The starting design is a 79-residue helical minibinder against the Rap1a immunity protein domain-containing protein from Bosea sp. OK403.

Target: MRGFGFLIGSALLLASPAVRAAELKAGPLFVICSATNERIASNCQAFTEGFVLGLAGAGAICPPPDAYKDVIKDLVRLPRAEIGDKTVAELLVPRLRVRYPCSGV

Starting design: MSEESEREIENAEILGGLSMIGNVVNSPESSEESEREVVAGLARMFSRRLLRRIARALRGFFPEEDARRLERILREELA

The two are predicted to dock like this:
């Protein structure tokens, strides 16, 4: 069991949520999703589709198949102040939970 | 936030990254140059720790030849 390393590391690392929160920033995602270059913009679709699918597969949200299109539209319209230094998780997960709840759970 | 929720979110982030790579690898215009370009893009988005997790996941997502090539490119980026 990994409890010993987890317990010691937990007291320090779990008390520091900023370490995990800084790992995937929303700013760079906003940049590629706002890009006019088609190859770069297709990466926005690929990331967003995979991220939404990953949350859906975990049962965290229950989106329709094309949800990524609305997610991208909403993301690119956000003011930069709202994006700030947030992670993708901080910016998107609460919004996705509100928009695509799993009512049958 | 629970540890299970954080793990689920992290797995979704990794799947997003793998999907970006797959978008390039499965393109008819794929080349090692385009693969290096998407990996550089990932490095601007993902921490080094998450990139290592993506590298370890390649074998489960791509044919062996593609996974080996992508692992090399990712390791060069991480060096």
């Amino acid at each position: 069991m990994r409890g010993f390393g987890f317990l010691i590391g937990s007291a320090l690392l779990l008390a520091s949520p900023a370490v995990r929160a800084a790992e995937l920033k929303a700013g760079p995602l906003f940049v590629i999703c706002s890009a006019t270059n088609e190859r770069i913009a297709s990466n926005c679709q690929a990331f967003t589709e995979g991220f939404v699918l990953g949350l859906a597969g975990a049962g965290a949200i229950c989106p329709p198949p094309d949800a990524y299109k609305d997610v991208i539209k909403d993301l690119v319209r956000l003011p930069r102040a709202e994006i700030g230094d947030k992670t993708v998780a901080e910016l998107l997960v609460p919004r996705l939970r509100v928009r695509y709840p799993c009512s049958g759970v | 936030m629970s540890e299970e929720s954080e793990r689920e979110i992290e797995n979704a982030e990794i799947l997003g990254g793998l999907s970006m790579i797959g978008n390039v690898v499965n393109s008819p215009e794929s080349s090692e140059e385009s693969e290096r370009e998407v990996v550089a893009g990932l490095a601007r988005m993902f921490s080094r720790r998450l990139l290592r997790r993506i590298a370890r996941a390649l074998r489960g997502f791509f044919p062996e030849e593609d996974a080996r090539r992508l692992e090399r490119i990712l390791r060069e980026e991480l060096a």

The binder's first helix lies along the target helix carrying Ala46, Phe47, Gly50, Phe51 and Gly54. Binder Met45 and Phe46 meet a nonpolar patch around target Leu24 and Phe47. At the edges, binder Glu37 forms a salt bridge with target Arg39, while binder Ser47, Arg49 and Leu50 gather around target Glu23. All structures and binding effects here are predictions from computer models, not measurements.

## Variant 1: E13R

When E13R is introduced, the predicted complex is much weaker. Binder Glu13 rests against target Leu24 and Phe51, but with arginine the binder cannot be placed reliably. The longer, positive side chain may be hard to accommodate beside these nonpolar residues.

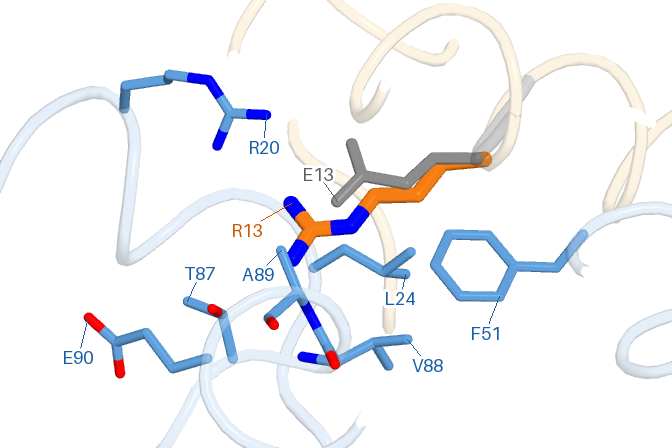
E13R overlaid on the earlier pose near target Leu24 and Phe51, with the old side chain gray, the new one orange and target residues blue. Dashes in these pictures mark polar contacts in a single prediction; the text follows the consensus of the predictions, so the two can differ.

## Variant 2: L50I

Summary for L50I: a large predicted setback. Leu50, in the binder's third helix, leans on target Glu23. Isoleucine loses that contact, and the backbone hydrogen bond from binder Ser47 to Glu23 also disappears. Branching nearer the backbone may disturb this corner of the binder.

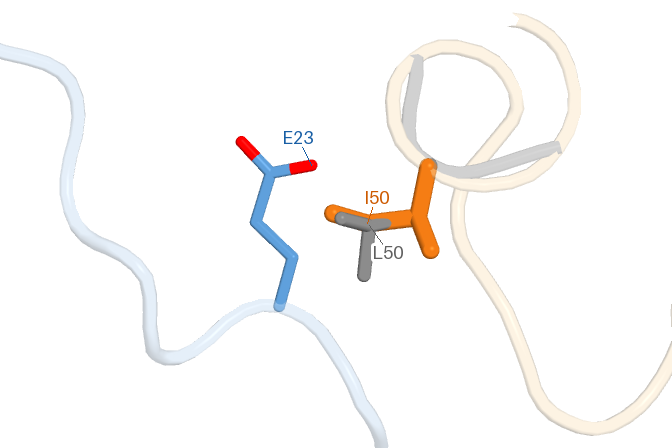
L50I beside target Glu23, with the old binder overlaid on the new pose.

## Variant 3: E6F and S47N

With E6F and S47N, the binder is expected to bind about as before. Binder Glu6 only grazes target Arg20, whereas phenylalanine lies against target Ala18 and Ala21. In the binder's loop, Asn47 still hydrogen-bonds to target Glu23, though no longer backbone to backbone, and binder Leu50 loses touch with it. Gains and losses may cancel.

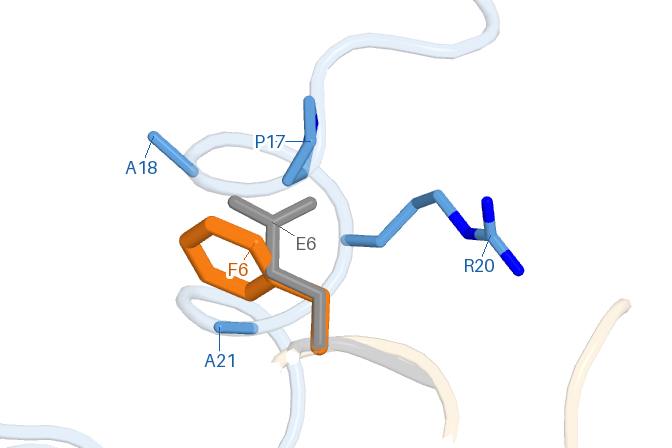
E6F near target Ala18, Arg20 and Ala21.

## Variant 4: E13V

The E13V variant seems, in the model, to bind about as strongly as the running best. Valine keeps the contacts with target Leu24 and Phe51, so a negative charge appears unnecessary here. The binder repositions, gaining contacts with target Arg20 and Ala21 but losing those of its Ser47 with target Glu23 and its Met45 with target Phe47.

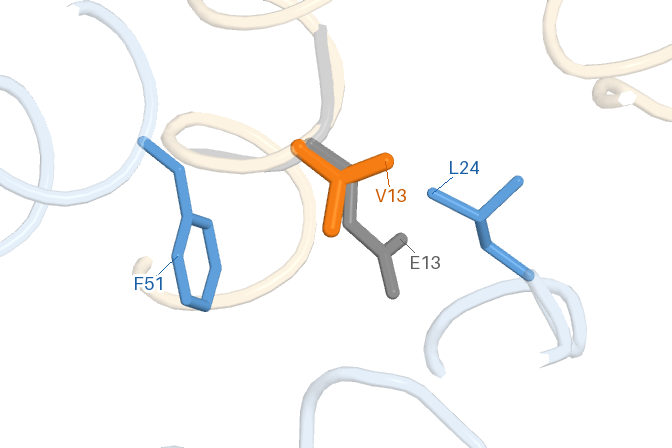
E13V by target Leu24 and Phe51, with the old binder overlaid on the new pose.

## Variant 5: M45A

When you put M45A into the binder, predicted affinity falls sharply. Met45, in the second helix, nestles among target Leu24, Leu29, Ile32 and Phe47. With alanine, no dependable binding arrangement emerges, probably because a methyl group cannot fill the space that flexible, nonpolar methionine occupies.

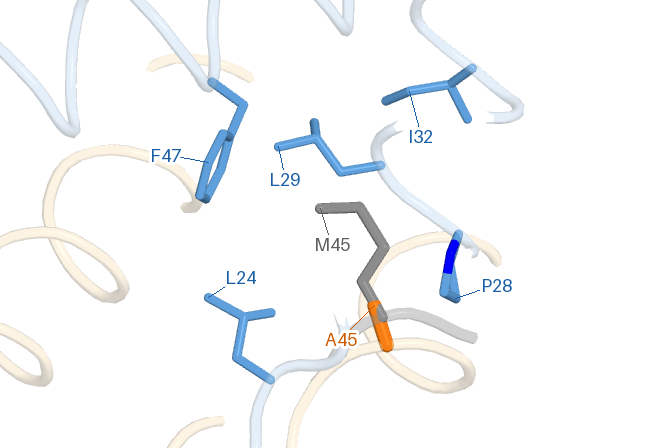
M45A overlaid on the earlier pose among target Leu24, Leu29, Ile32 and Phe47.

## Variant 6: I21L

The I21L variant, built from the running best, is predicted to be the stronger binder. Neither side chain at this first-helix position consistently touches the target, so contacts do not explain the gain. Leucine's greater liking for helices could contribute. I21L is carried forward.

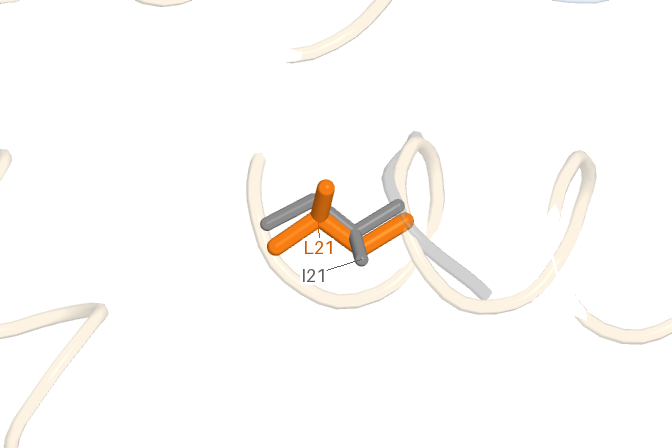
I21L, with no target residue close enough to draw.

## Variant 7: F46M

When F46M is introduced, the modelled complex is essentially no tighter or weaker. Methionine takes over the contacts of this loop phenylalanine with target Leu24 and Phe47, suggesting that nonpolar bulk matters more than an aromatic ring. Binder Met45 picks up target Pro28, while binder Met20 loses target Ala46.

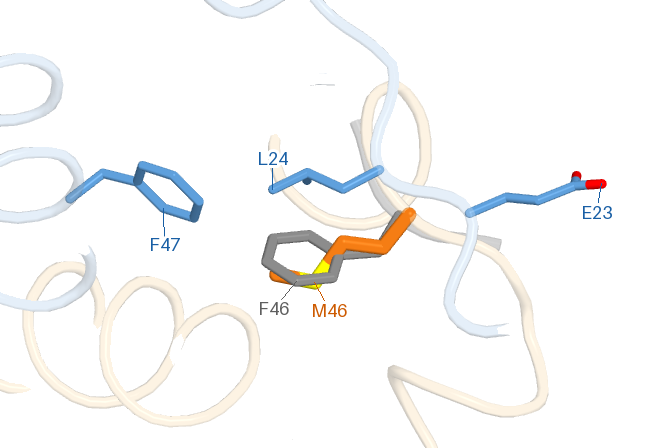
F46M near target Leu24 and Phe47.

## Variant 8: E4P and S47P

Summary for E4P and S47P: a predicted improvement. Binder Glu4 has no lasting contact, but proline sits against target Ala60 and Arg97, and the backbone of binder Ser2 gains a hydrogen bond to Arg97. Binder Pro47 stays against target Glu23 without serine's hydrogen bonds. Binder Ile9 loses target Val93, and binder Met45 loses target Leu24 and a backbone bond to target Lys25.

Proline's rigidity may steady either loop, but the credit cannot be divided. Both mutations are carried forward.

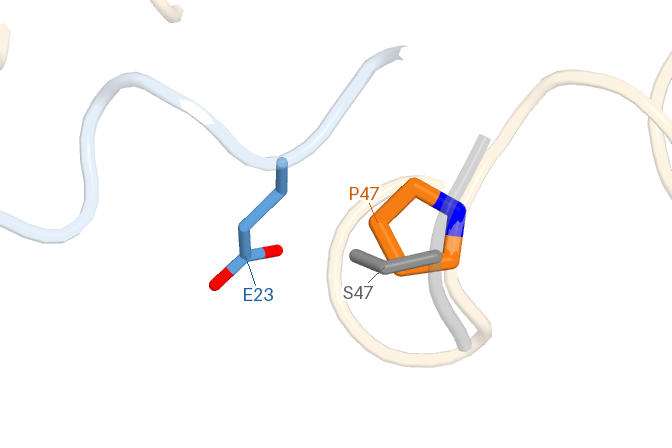
S47P beside target Glu23.

## Variant 9: S2E and A12V

With S2E and A12V, the binder is predicted to bind far less avidly. The model finds no trustworthy placement. In the running best, binder Ser2 bonds through its backbone to target Arg97, and binder Ala12 fits against target Phe51, Gly54 and Leu55. Valine may crowd that close approach, although S2E could also contribute.

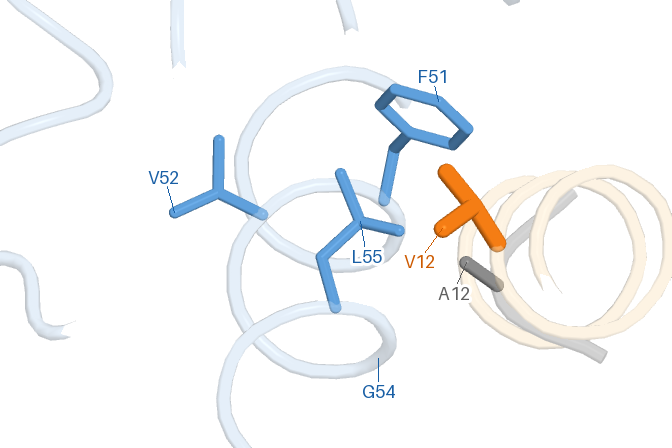
A12V overlaid on the earlier pose against target Phe51, Gly54 and Leu55.

## Variant 10: E3D and G17K

It seems from the prediction that the E3D and G17K variant binds much less strongly than the running best. Beforehand, binder Glu3 lies along target Arg97 and binder Gly17 just brushes target Phe47. Afterwards, the binder's position is uncertain. Forcing a long, charged lysine toward a nonpolar surface is a plausible cause, but the shorter aspartate is not tested separately.

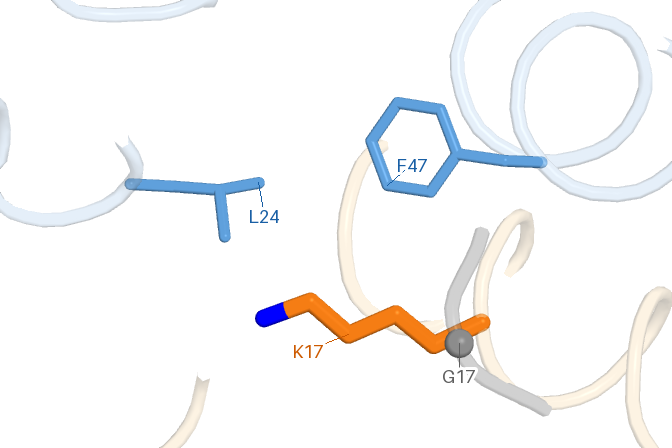
G17K overlaid on the earlier pose near target Leu24 and Phe47.

## Variant 11: P47Y

When you put P47Y into the binder, computed affinity drops steeply. Tyrosine gives up proline's contact with target Glu23, and the binder moves. Its Met45 and Phe46 both leave target Phe47, although its Asn23 gains a hydrogen bond to target Asn43. Serine, asparagine and proline are all accommodated here, so tyrosine's bulk may be the problem.

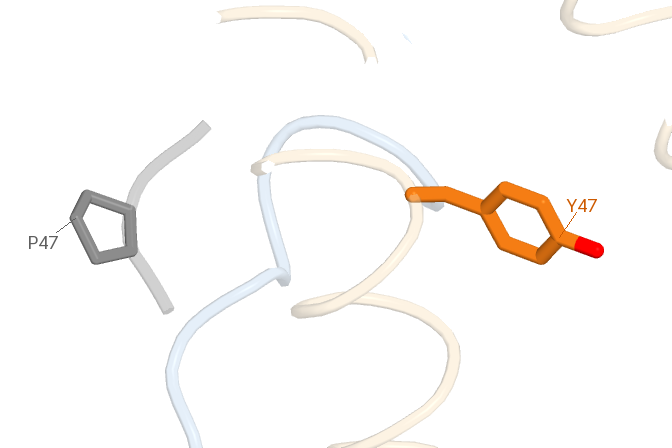
P47Y with the old binder overlaid on the new pose and no target residue close enough to draw.

## Variant 12: M20L and E37W

Built from the running best, the M20L and E37W variant is by far the weaker binder in the model. Binder Leu20 touches target Asn43 and Phe47, as methionine does. Binder Trp37 loses glutamate's salt bridge to target Arg39 without finding another partner, and the binder settles differently. Either the lost charge pair or leucine's branched shape could be responsible.

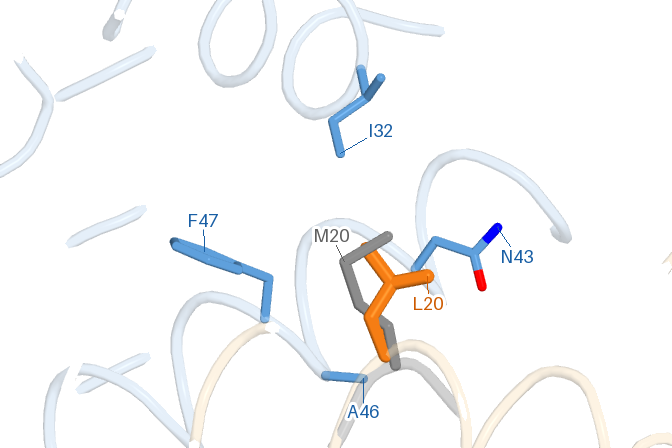
M20L near target Asn43, Ala46 and Phe47.

## Variant 13: V38Q

When V38Q is introduced, the predicted complex is tighter. Val38, in the binder's second helix, hardly reaches target Asn43, whereas glutamine hydrogen-bonds to target Arg39. A longer, polar side chain seems to suit this polar edge.

Binder Asn23 adds contacts with target Ser42 and Asn43, and binder Ile9 regains target Val93. Binder Met20 loses target Asn43, and binder Met45 loses target Phe47. V38Q is carried forward.

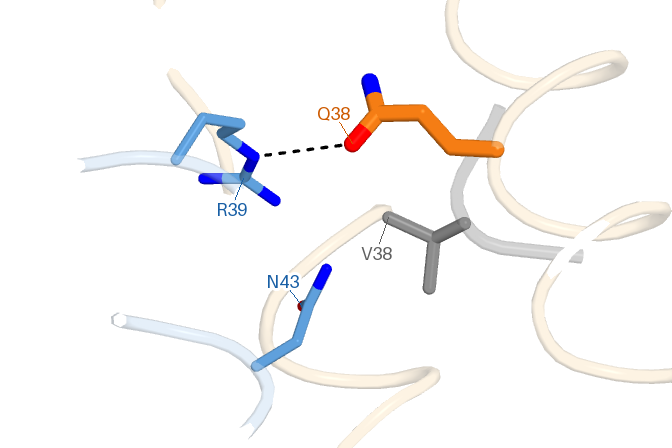
V38Q near target Arg39 and Asn43.

## Variant 14: L42P and R49L

Summary for L42P and R49L: a neutral change in predicted binding. Proline retains little of binder Leu42's contact with target Asn43 and would ordinarily strain a helix. Binder Arg49 only skims target Ala22, while leucine rests on target Ala21. Other contacts reshuffle, with binder Pro4 gaining target Leu55 and binder Met45 losing target Pro28. The two mutations may offset each other.

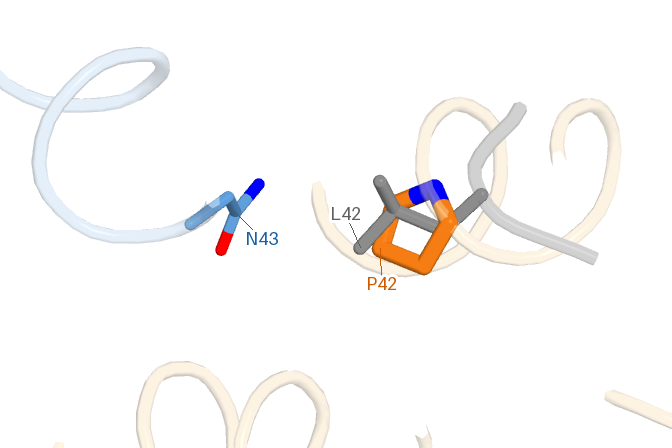
L42P beside target Asn43.

## Variant 15: N23L and S27Y

With N23L and S27Y, the binder may well bind much as before, according to the model. Binder Leu23 covers target Ser42, Asn43 and Ala46 but cannot make asparagine's hydrogen bonds. Binder position 27, previously disengaged, gains a hydrogen bond from its backbone to target Arg39. Binder Met45 loses target Pro28 and Ile32. The new contacts may compensate for those lost.

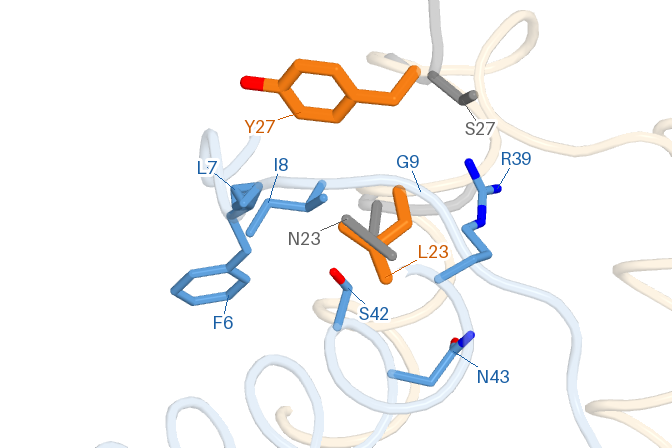
N23L and S27Y near target Arg39, Ser42 and Asn43, with the old binder overlaid on the new pose.

## Variant 16: A12L

The A12L variant appears in the prediction to bind far less strongly than the running best. Alanine's snug fit against target Phe51, Gly54 and Leu55 gives way to a complex that cannot be modelled convincingly. Target Gly54 has no side chain, so the helices can approach closely, probably leaving no room for leucine. This supports crowding as an explanation for the earlier variant containing A12V.

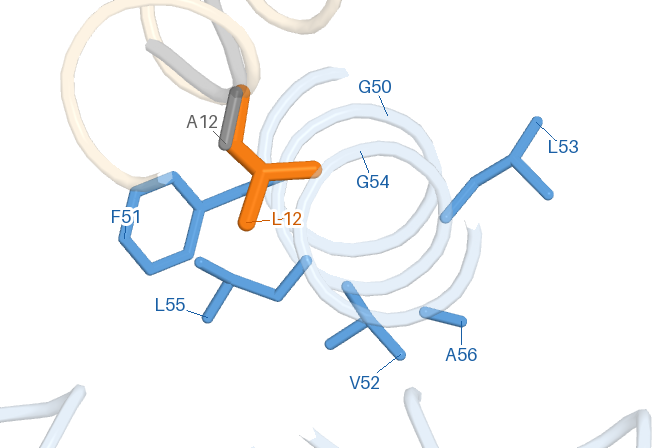
A12L overlaid on the earlier pose against target Phe51, Gly54 and Leu55.

## Variant 17: E8K and N23Q

When you put E8K and N23Q into the binder, predicted affinity falls. Binder Lys8 keeps glutamate's contact with target Ala58. Binder Gln23 still touches target Ser42 but loses the hydrogen bonds to Ser42 and Asn43 and the contact with target Ala46. Binder Glu3 also leaves target Arg97. Glutamine may fit less well than asparagine or leucine, though the charge reversal could matter too.

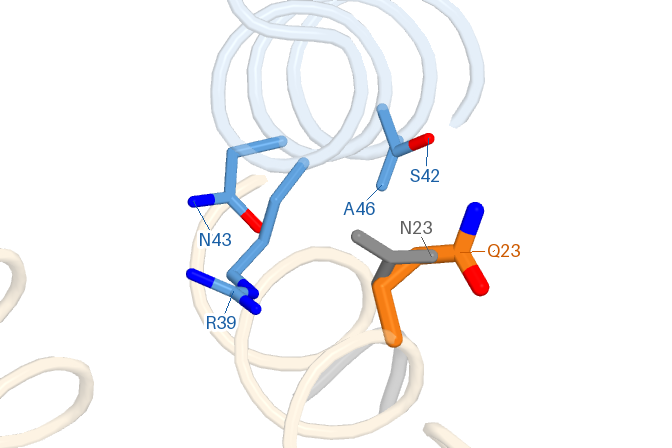
N23Q near target Ser42, Asn43 and Ala46.

## Variant 18: S19F and R49E

The S19F and R49E variant, made from the running best, is predicted to be neither stronger nor weaker. Binder Ser19 touches target Ala46, and phenylalanine extends across target Glu49, Gly50 and Leu53 as well. Binder Glu49, like arginine, makes only glancing contact with target Ala22, and binder Met20 loses target Ala46. There appears to be room for the ring, but the pair brings no net benefit.

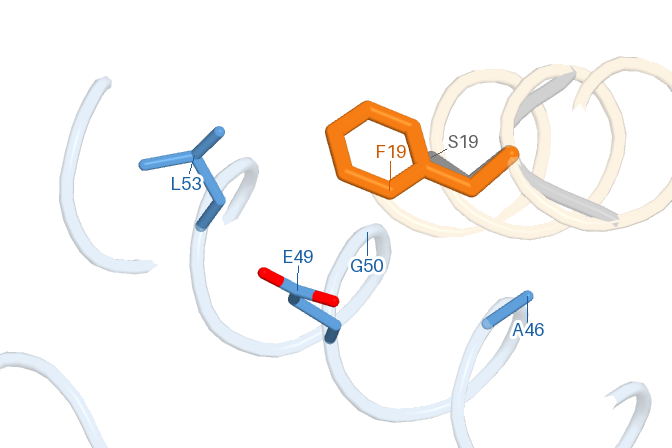
S19F against target Ala46, Glu49, Gly50 and Leu53.

## Variant 19: R49I

When R49I is introduced, the computed complex is weaker. Isoleucine touches target Ala22 more fully than arginine does, and binder Met45 trades target Pro28 for Leu29. These contacts do not explain the decline. Since leucine and glutamate are tolerated here in paired mutations, isoleucine's branching near the helix backbone may be at fault.

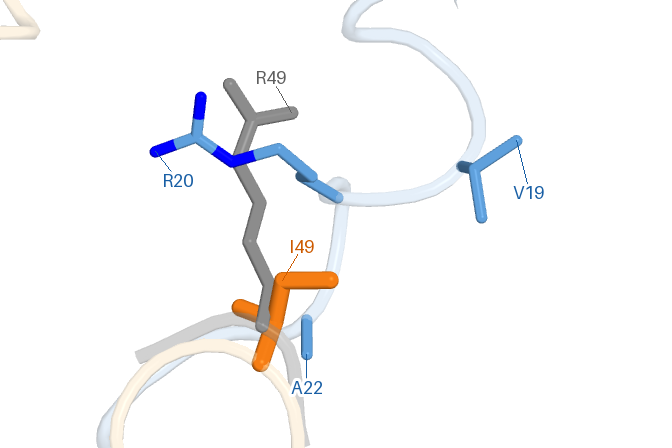
R49I near target Val19, Arg20 and Ala22.

## The final design

The overall best is variant 13, which carries E4P, I21L, V38Q and S47P. Its interface is modelled with confidence, and it is predicted to bind far better than the starting design.

Final design: MSEPSEREIENAEILGGLSMLGNVVNSPESSEESEREQVAGLARMFPRRLLRRIARALRGFFPEEDARRLERILREELA

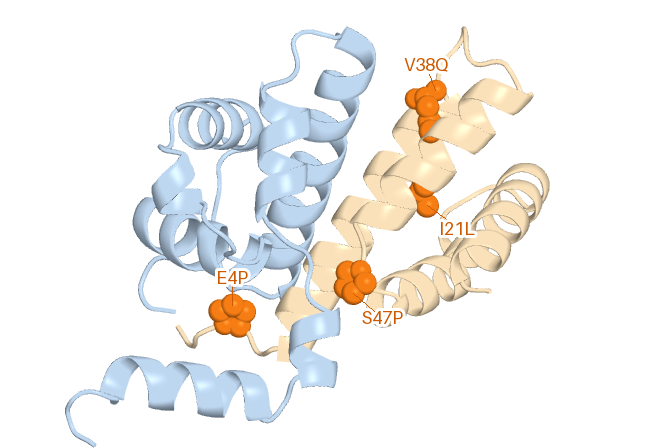
The final complex, with the target pale blue, the binder pale orange and side chains that differ from the start as orange spheres.

## What this target wants

The predictions favor a binder helix lying close against target Gly50, Phe51 and Gly54, with a small alanine at binder position 12. Keeping Gly17 is also prudent, though that evidence comes from a pair of mutations. The nonpolar patch around target Leu24, Pro28, Ile32 and Phe47 favors substantial hydrophobic side chains: methionine at binder position 45, and phenylalanine or methionine at 46, with Met20 alongside. Binder position 13 accepts glutamate or valine.

At the polar edge, the models favor binder Gln38 as a hydrogen-bond partner for target Arg39, with binder Asn23 facing target Ser42 and Asn43. Prolines at binder positions 4 and 47, near target Arg97 and Glu23 respectively, are favored as a pair. Leucine is preferred to isoleucine at binder position 21, away from the interface.

The predictions argue against enlarging binder Ala12, trimming Met45 to alanine, or placing arginine at 13, tyrosine at 47 or isoleucine at 49 or 50. They also disfavor M20L combined with E37W, and E8K combined with N23Q. Extra contact alone is a poor guide, as the variants with phenylalanine at binder position 6 or 19 reach more target surface without any predicted gain.